Side-chain choices for a nanobody against a Patescibacteria triosephosphate isomerase

The site on this triosephosphate isomerase, from the Patescibacteria group, posed a problem of mixed chemistry. Its helices and adjoining loops placed leucine, isoleucine, methionine and valine among acidic and basic residues, so a binder had to cover nonpolar surface without leaving nearby charges buried and unpaired. The binder was a 122-residue nanobody. All structures and binding outcomes here came from computational prediction, and none was checked by experiment.

Target sequence: MHDGHIIIGNWKMNLDAFASRALADELRKKLAGIRLAPNLEVVVCPSYDALASVGEALSGSALQLGAQDVFWQEKGAYTGEISASMLAALGVRLVIVGHSERRTHLHETDELVNMKVKAALSQGMTPVLCVGETYDERRIGHTELILMRQVVEGLKGITLGPDNKLVIAYEPVWVIGTGQAIDPAQAERAIQVIRQSLIDLYPPATIATQIRVIYGGSVDPGNIANYTTIPGIRGVLVGAASIHAENFIKLLASFT

Starting nanobody: EVQLLESGGGEVQPGGSLRLSCAASGFTVSDYWMSWYRQAPGKQREWVSTISKGGQTFYAESVKGRFTISRDNAKNTLYLQMSSLRAEDTAVYYCAKLDPSASYLLESSFSWGQGTLVTVKP

Computed backbone of the complex, before any changes:
């Protein structure tokens, strides 16, 4: 929990509600026969339409329920949006905020991301703040600046209470969804920039006990160790491999 | 109209100091992320330092401990204090204002000054 790793399966827009429930049931069954590392946290993040059903399927298991997004207002005339209190009522413990696909396709700005982080924390949920450079930004040498901006603006004005937890996920956007993997040395440099930005914002004790930095590039059972052994990495945000029960279980088992 | 005018460049000996200024007009410096970049001949433009809207400062590893970014909000001016200058610091230095609506940090995401030349003699 404190020194343990966190593994987050982001199902994205891949499974309808029935397939999502079936995957949750299968994962619960397979995990019942497996001994995982004692401090390993495991979260799956279905789409909104499946949250209630997946939450029911995971009840009583070691798997936690997460969401792929949240809106920053508690309620009101915001057609199509789901508030943090609505997610909390469904048993959601963690929410992905500022995912690269939302920044790209839905134009989420750092200001919007900041408001979502605050909303998640206000309900006792753990926000997963996603940060990362695009191909074009990396090509012109702006990786460090974009990472610093996304961390600083995403966390602007946020003080973590003693029970609050925060995860920062590094997504090298130019590899997301491609099956390609970033060089672990490049990932390590990005993590160092993220950690330095956190040191500039929070006391060391807060970082050590309440904030985890994780890798969100393409991972599978064959390459995950290349990234989880990077100093300062406390887990992974998994996309494609998370929607196949056998592969996801293999990823979880690698944390012994 | 947004304008950024750099000054303070010149020739200096190794180990010397210079202070660059960037006089801004058409906007308030403290409302934006402001940066210094530099470009040596034949090289890509390289990030040097940034000050956030809230006054928090950031530095590239190659200049940390030697350069200090600051601003004077009354004069609407950004500064770069450079100390312990080295030959590799020779470049044209640019003041840059980040467009607050930019989702990405590309060259088109900034308004740029014309630059000021800093030459550190070998």
């Amino acid at each position: 929990m404190h020194d343990g790793h966190i593994i987050i399966g982001n199902w994205k827009m891949n499974l309808d509600a029935f397939a999502s429930r079936a995957l949750a049931d299968e994962l619960r069954k397979k995990l019942a026969g497996i001994r995982l590392a004692p401090n390993l946290e495991v979260v799956v993040c279905p789409s909104y339409d499946a949250l209630a059903s997946v939450g029911e399927a995971l009840s009583g298991s070691a798997l936690q329920l997460g969401a792929q997004d949240v809106f920053w207002q508690e309620k009101g005339a915001y057609t199509g949006e789901i508030s943090a209190s609505m997610l909390a009522a469904l048993g959601v413990r963690l929410v992905i905020v500022g995912h690269s696909e939302r920044r790209t396709h839905l134009h989420e700005t750092d200001e919007l991301v900041n408001m979502k982080v605050k909303a998640a924390l206000s309900q006792g949920m753990t926000p997963v703040l996603c940060v990362g450079e695009t191909y074009d930004e990396r090509r012109i040498g702006h990786t460090e600046l974009i990472l610093m901006r996304q961390v600083v603006e995403g966390l602007k004005g946020i003080t973590l209470g003693p029970d609050n937890k925060l995860v920062i996920a590094y997504e090298p956007v130019w590899v997301i969804g491609t099956g390609q993997a970033i060089d672990p040395a490049q990932a390590e440099r990005a993590i160092q920039v993220i950690r330095q930005s956190l040191i500039d914002l929070y006391p060391p004790a807060t970082i050590a006990t309440q904030i985890r930095v994780i890798y969100g590039g393409s991972v599978d059972p064959g390459n995950i160790a290349n990234y989880t052994t990077i100093p300062g990495i406390r887990g992974v945000l998994v996309g494609a491999a998370s929607i196949h029960a056998e592969n996801f279980i293999k990823l979880l088992a690698s944390f012994t | 109209e947004v304008q950024l005018l750099e000054s303070g460049g010149g020739e200096v000996q190794p180990g010397g100091s210079l202070r660059l200024s960037c006089a801004a007009s058409g906007f308030t410096v403290s409302d934006y992320w402001m940066s210094w970049y530099r470009q040596a001949p034949g090289k890509q433009r390289e990030w040097v330092s940034t000050i956030s809207k809230g006054g928090q400062t950031f530095y590239a590893e190659s200049v940390k401990g030697r350069f200090t970014i600051s601003r004077d909000n009354a004069k609407n001016t950004l500064y770069l204090q450079m100390s312990s200058l080295r030959a590799e610091d020779t470049a044209v230095y640019y003041c840059a204002k980040l467009d607050p609506s930019a989702s990405y940090l590309l060259e088109s995401s900034f308004s740029w000054g014309q630059g000021t030349l800093v030459t550190v003699k070998p």

Residues were numbered sequentially along each chain, not by an antibody scheme. Each step was made on the best variant so far, the working design, and compared with it.

Step 1 was Y104L in CDR3, and the predicted interaction with the target suffered badly. The tyrosine had hydrogen-bonded to target T104 and rested against target T134 and E137. With leucine, the nanobody could not be placed reliably. A shorter, wholly nonpolar side chain probably suited this polar patch poorly. The starting design was kept.

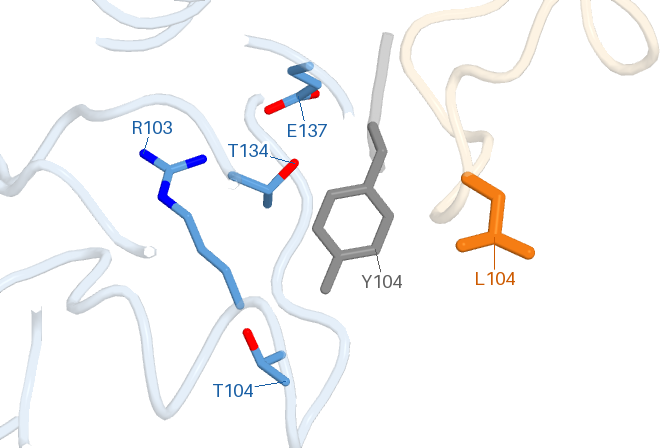
Y104L laid onto the earlier pose near target R103, T104, T134 and E137, with the old side chain gray, the new one orange and target residues blue. Dashes in these pictures mark polar contacts in a single prediction; the text counts only contacts that most of the models share.

Step 2 introduced F58L in CDR2, a large improvement for predicted binding. Phenylalanine had lain against target M148, while leucine reached both M148 and E144, suggesting that a smaller, branched side chain fitted this helix better. Binder Y104 lost its hydrogen bond to target T104, so that bond appeared dispensable. This variant became the working design.

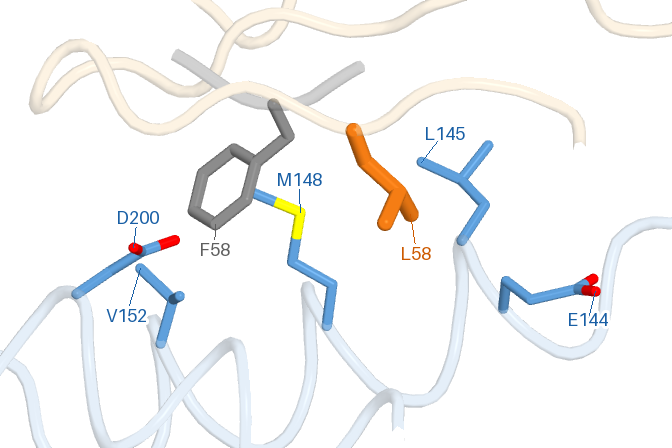
F58L beside target E144, L145, M148, V152 and D200.

In step 3, the W33F+Q56R+L105Q variant, modelled recognition of the target was far poorer. Binder W33 had covered target M148, R149, V152 and E153, Q56 had met target D200, and L105 had nestled against target L145, I146 and R149. No dependable binding mode remained. Putting polar glutamine among nonpolar neighbours was a plausible cause, but the mutations could not be separated. None was kept.

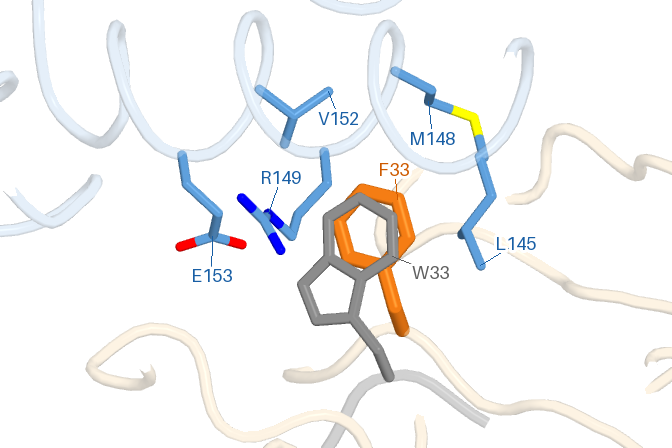
W33F beside target L145, M148, R149, V152 and E153.

Step 4 was S103I in CDR3, and computed affinity turned out higher. Serine had offered only a backbone hydrogen bond to target R149. Isoleucine retained it and extended onto the target loop at H107, E108 and T109, while the bond from binder Y104 to target T104 returned. The added loop coverage likely explained the gain, and S103I was carried forward.

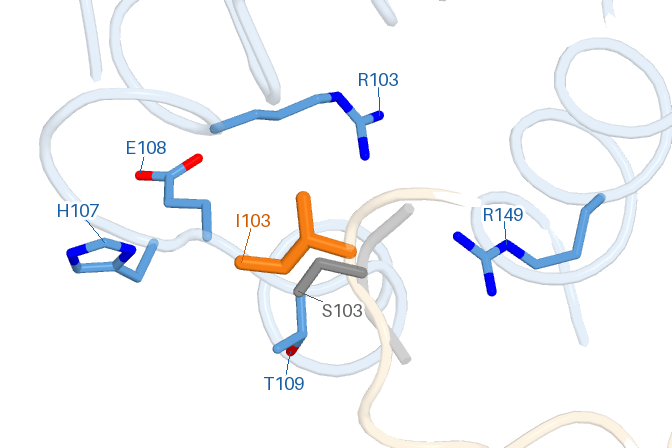
S103I with target R103, H107, E108, T109 and R149.

Where L58Y+A102D+Y104Q was made, in step 5, expected affinity fell sharply. Binder L58 had touched target E144, L145 and M148, the A102 backbone had bonded to target R149, and Y104 had leaned on target T134 and E137. The new complex was too uncertain to show which change mattered. The working design stayed as it was.

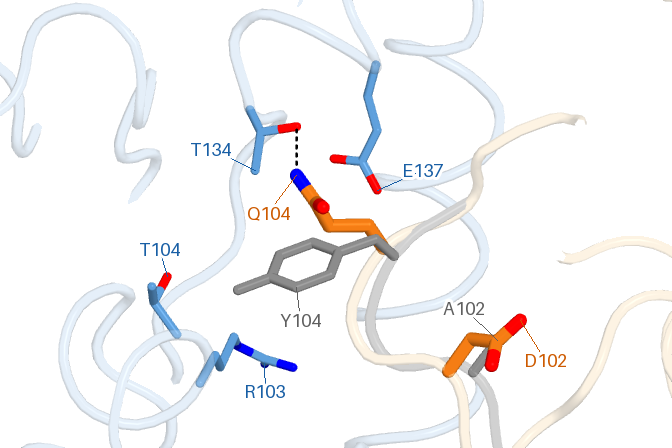
Y104Q and A102D near target R103, T104, T134 and E137.

Following T50G+I103L+L105R in step 6, the nanobody was predicted to bind much less tightly. Binder T50 and L105 had both contacted target L145, and I103 had covered the target loop around E108. The variant had no trustworthy placement. Removing a side chain and adding a charge beside the same target leucine could have been costly, though neither was tested alone. The set was dropped.

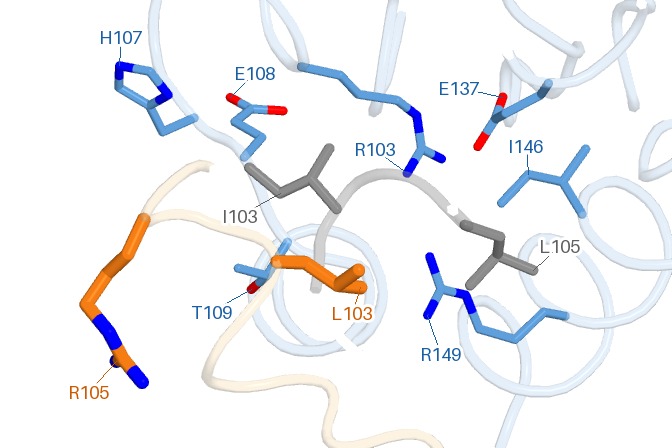
I103L and L105R laid onto the earlier pose, with target H107, E108, T109, E137, I146 and R149.

Step 7 was L105F, and the computed interaction suffered greatly. Leucine had sat against target L145, I146 and R149 while its backbone hydrogen-bonded to target E137 and H142. With phenylalanine, the model gave no convincing complex. Nonpolar character alone therefore seemed insufficient, perhaps because the larger ring could not fit with those backbone bonds in place. Leucine stayed.

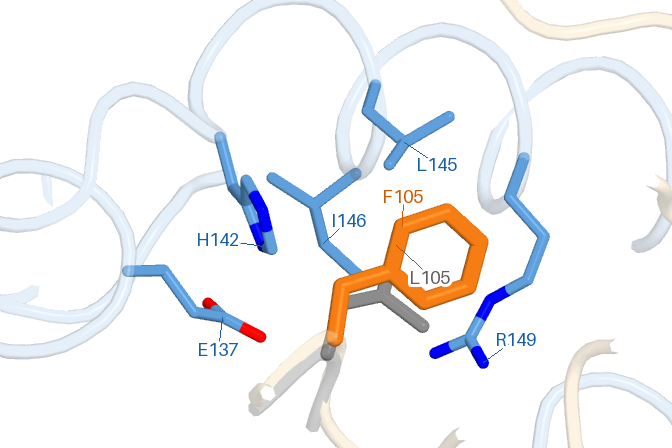
L105F among target E137, H142, L145, I146 and R149.

Introduced in step 8, A102S+I103P+Y104E was a major setback for predicted binding. The backbone bonds to target R149 survived, but proline lost isoleucine's contact with target E108. Glutamate hydrogen-bonded to target T134 yet sat close to the acidic D136 and E137, and binder F110 gained contact with target H142. Charge repulsion and thinner loop coverage may have outweighed the new contacts. The variant was set aside.

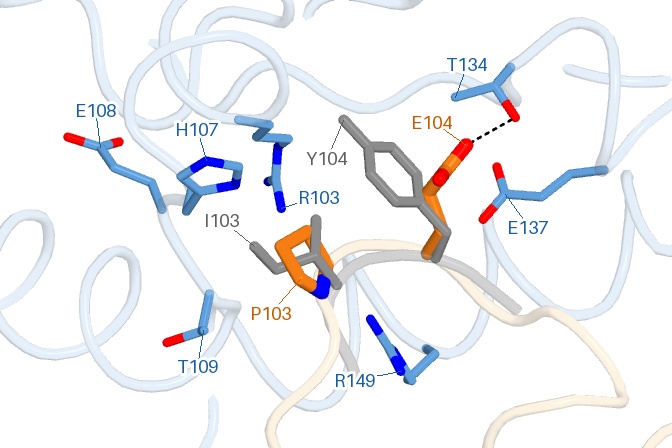
I103P and Y104E with target H107, E108, T109, T134 and E137.

In step 9, the CDR3 variant F110Q, predicted recognition was much poorer. Phenylalanine had only grazed target H142 and L145, yet with glutamine the nanobody's position became uncertain. Such light contacts did not explain the loss, although the ring may have supported the shape of CDR3. F110 was retained.

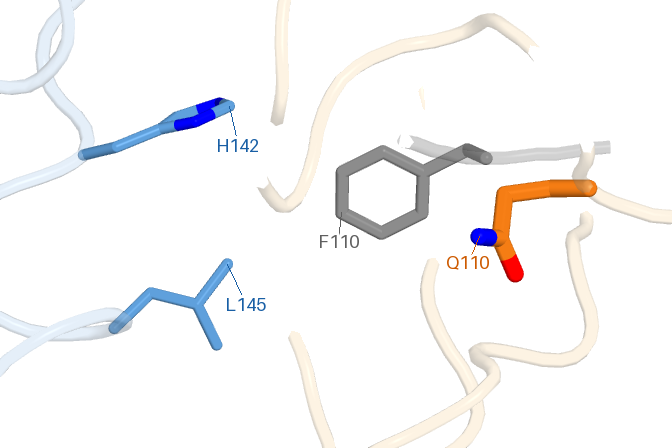
F110Q near target H142 and L145.

Step 10 was W33Y in CDR1, and modelled affinity turned out lower. Tyrosine preserved the hydrogen bond to target E153 and the contacts with M148 and R149, but no longer reached target L145 or V152. Binder L58 also lost touch with L145. Tryptophan's broader ring apparently mattered for covering the nonpolar face of the helix, and it stayed in the working design.

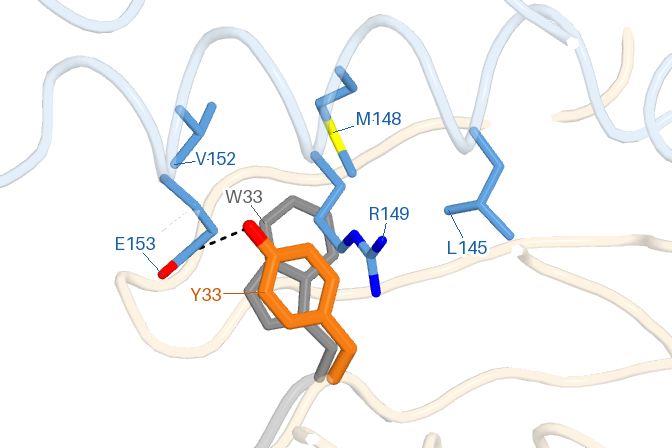
W33Y against target L145, M148, R149, V152 and E153.

Where K53R+S101R+Y104R was made, in step 11, predicted affinity climbed. Binder R53 kept lysine's salt bridge to target E153 and added contact with target K156 despite their like charges. Binder R101, like the serine before it, only brushed target T109. Binder R104 gave up the bond to target T104 but stayed against T134 and E137, forming a salt bridge with E137 and a hydrogen bond to the target G132 backbone, albeit near the positive target R103. Binder L98 also gained contact with target R149. The new salt bridge was an attractive explanation, but no mutation was isolated. All three were carried forward.

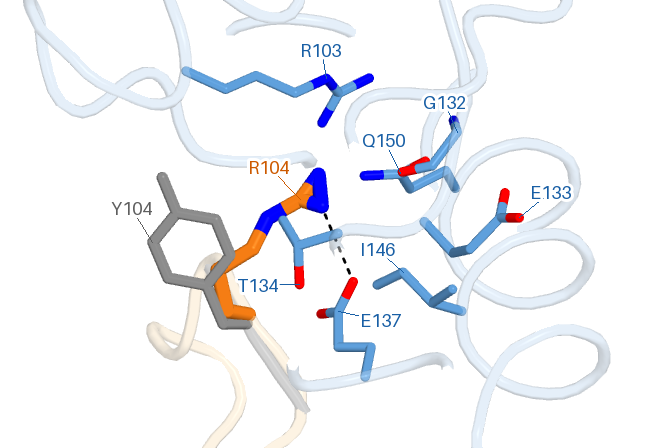
Y104R with target R103, G132, E133, T134 and E137.

Following L98F+P100E+R104S in step 12, the nanobody was expected to bind far less tightly. Binder residue 98 shifted from target R149 to L145, and residue 100 lost its backbone bond to R149. Serine at 104 made neither the salt bridge to target E137 nor the bond to G132. Binder R53 and I103 also lost packing against target K156 and E108, respectively. The damage seemed to be spread across the interface, and the set was dropped.

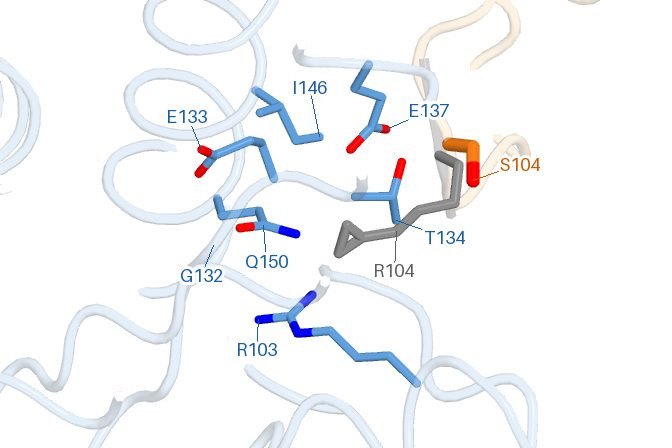
R104S near target R103, G132, T134 and E137.

Step 13 was I103S, and the modelled interaction suffered. Isoleucine had contacted target R103, H107, E108 and T109, whereas serine merely skimmed target I146. This reversal agreed with step 4 and supported the idea that the position needed enough bulk to reach the target loop. Isoleucine was kept.

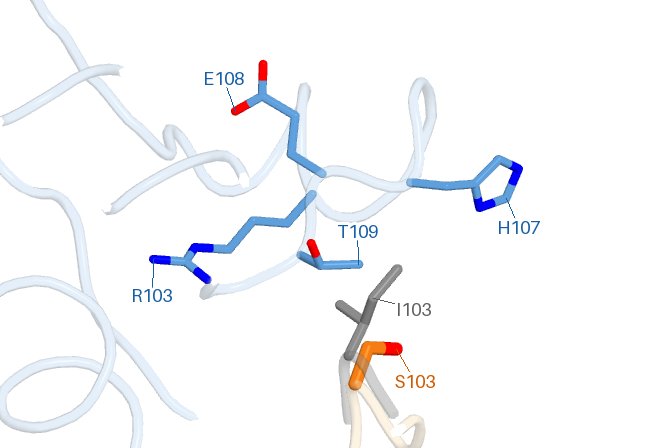
I103S beside target R103, H107, E108 and T109.

Introduced in step 14, R53G+L58F+R104K was a severe setback for computed binding. Glycine removed the salt bridge to target E153, and phenylalanine held target M148 but not E144 or L145. Lysine, though still positive, scarcely reached target T134 and E137, hinting that arginine's length and hydrogen-bonding geometry mattered as well as its charge. Binder W47 gained contact with target M148, while Q56 lost target D200. Individual effects remained unresolved, and the working design was unchanged.

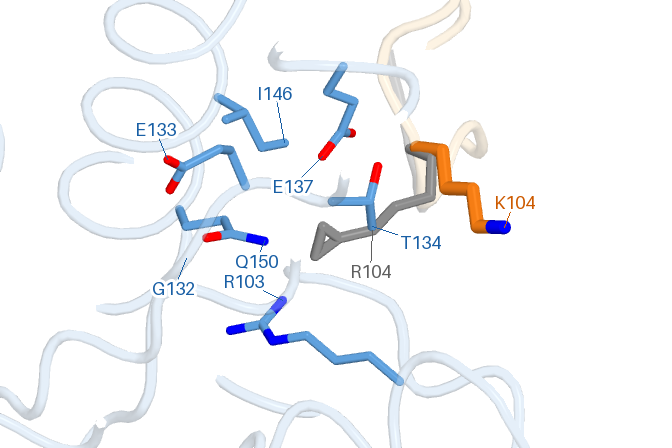
R104K with target R103, G132, T134 and E137.

In step 15, the CDR2 variant T50F+T57Y+L58E, predicted recognition was poorer. The aromatic rings found no new partners: binder residue 50 still met target L145, and residue 57 remained at the fringe of target M148. Glutamate kept M148 but lost target E144 and L145, although binder W47 picked up E144. An acid was probably a poor substitute for leucine so near target E144, but it was not tested alone. The variant was not kept.

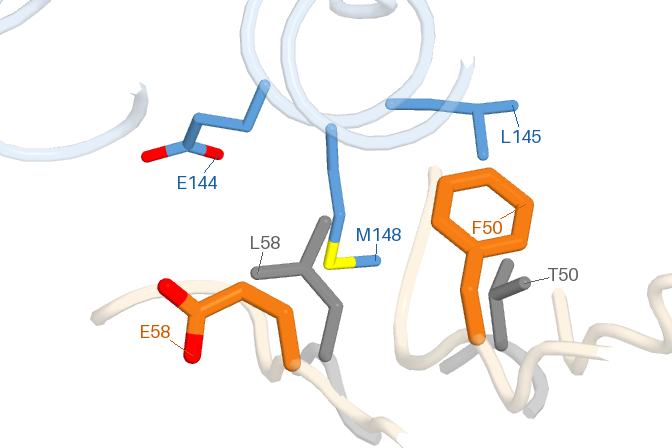
L58E and T50F beside target E144, L145 and M148.

The best design overall was the one from step 11, which differed from the start by K53R+F58L+S101R+S103I+Y104R. It was predicted to bind far better than the starting nanobody, and its interface was modelled with confidence.

Final nanobody: EVQLLESGGGEVQPGGSLRLSCAASGFTVSDYWMSWYRQAPGKQREWVSTISRGGQTLYAESVKGRFTISRDNAKNTLYLQMSSLRAEDTAVYYCAKLDPRAIRLLESSFSWGQGTLVTVKP

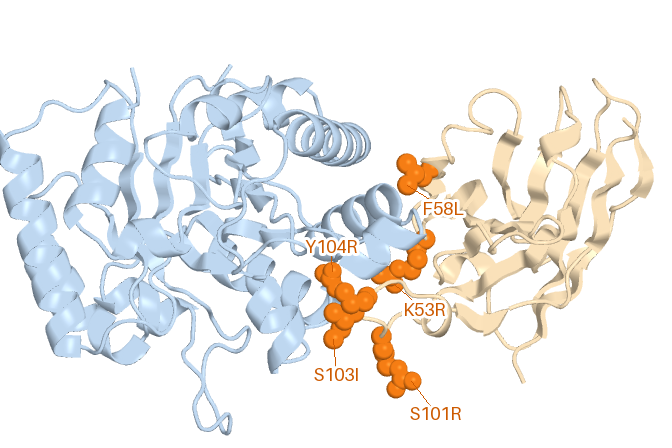
The whole final complex, with the target pale blue, the binder pale orange and the side chains that differ from the start as orange spheres.

Taken together, the predictions favored well-fitted nonpolar side chains over the target helix around L145 and M148: a broad tryptophan at binder position 33 and leucines at 58 and 105, with the backbone of 105 bonded to target E137 and H142. They also favored isoleucine at binder 103 to reach the target loop from H107 to T109, and phenylalanine at binder 110 despite its slight contact. Polar anchors surrounded these residues, with binder Y37 bonded to target H142 and the CDR3 backbone to target R149. Arginines at binder 53 and 104, favored as part of a group, paired with target E153 and E137.

Single mutations argued against phenylalanine at binder 58 or 105, tyrosine at 33, serine at 103, leucine at 104 and glutamine at 110. With less certainty, the combined mutations argued against an acidic or short side chain at 104, a polar or charged one at 105, an acid at 58 and loss of the basic side chain at 53.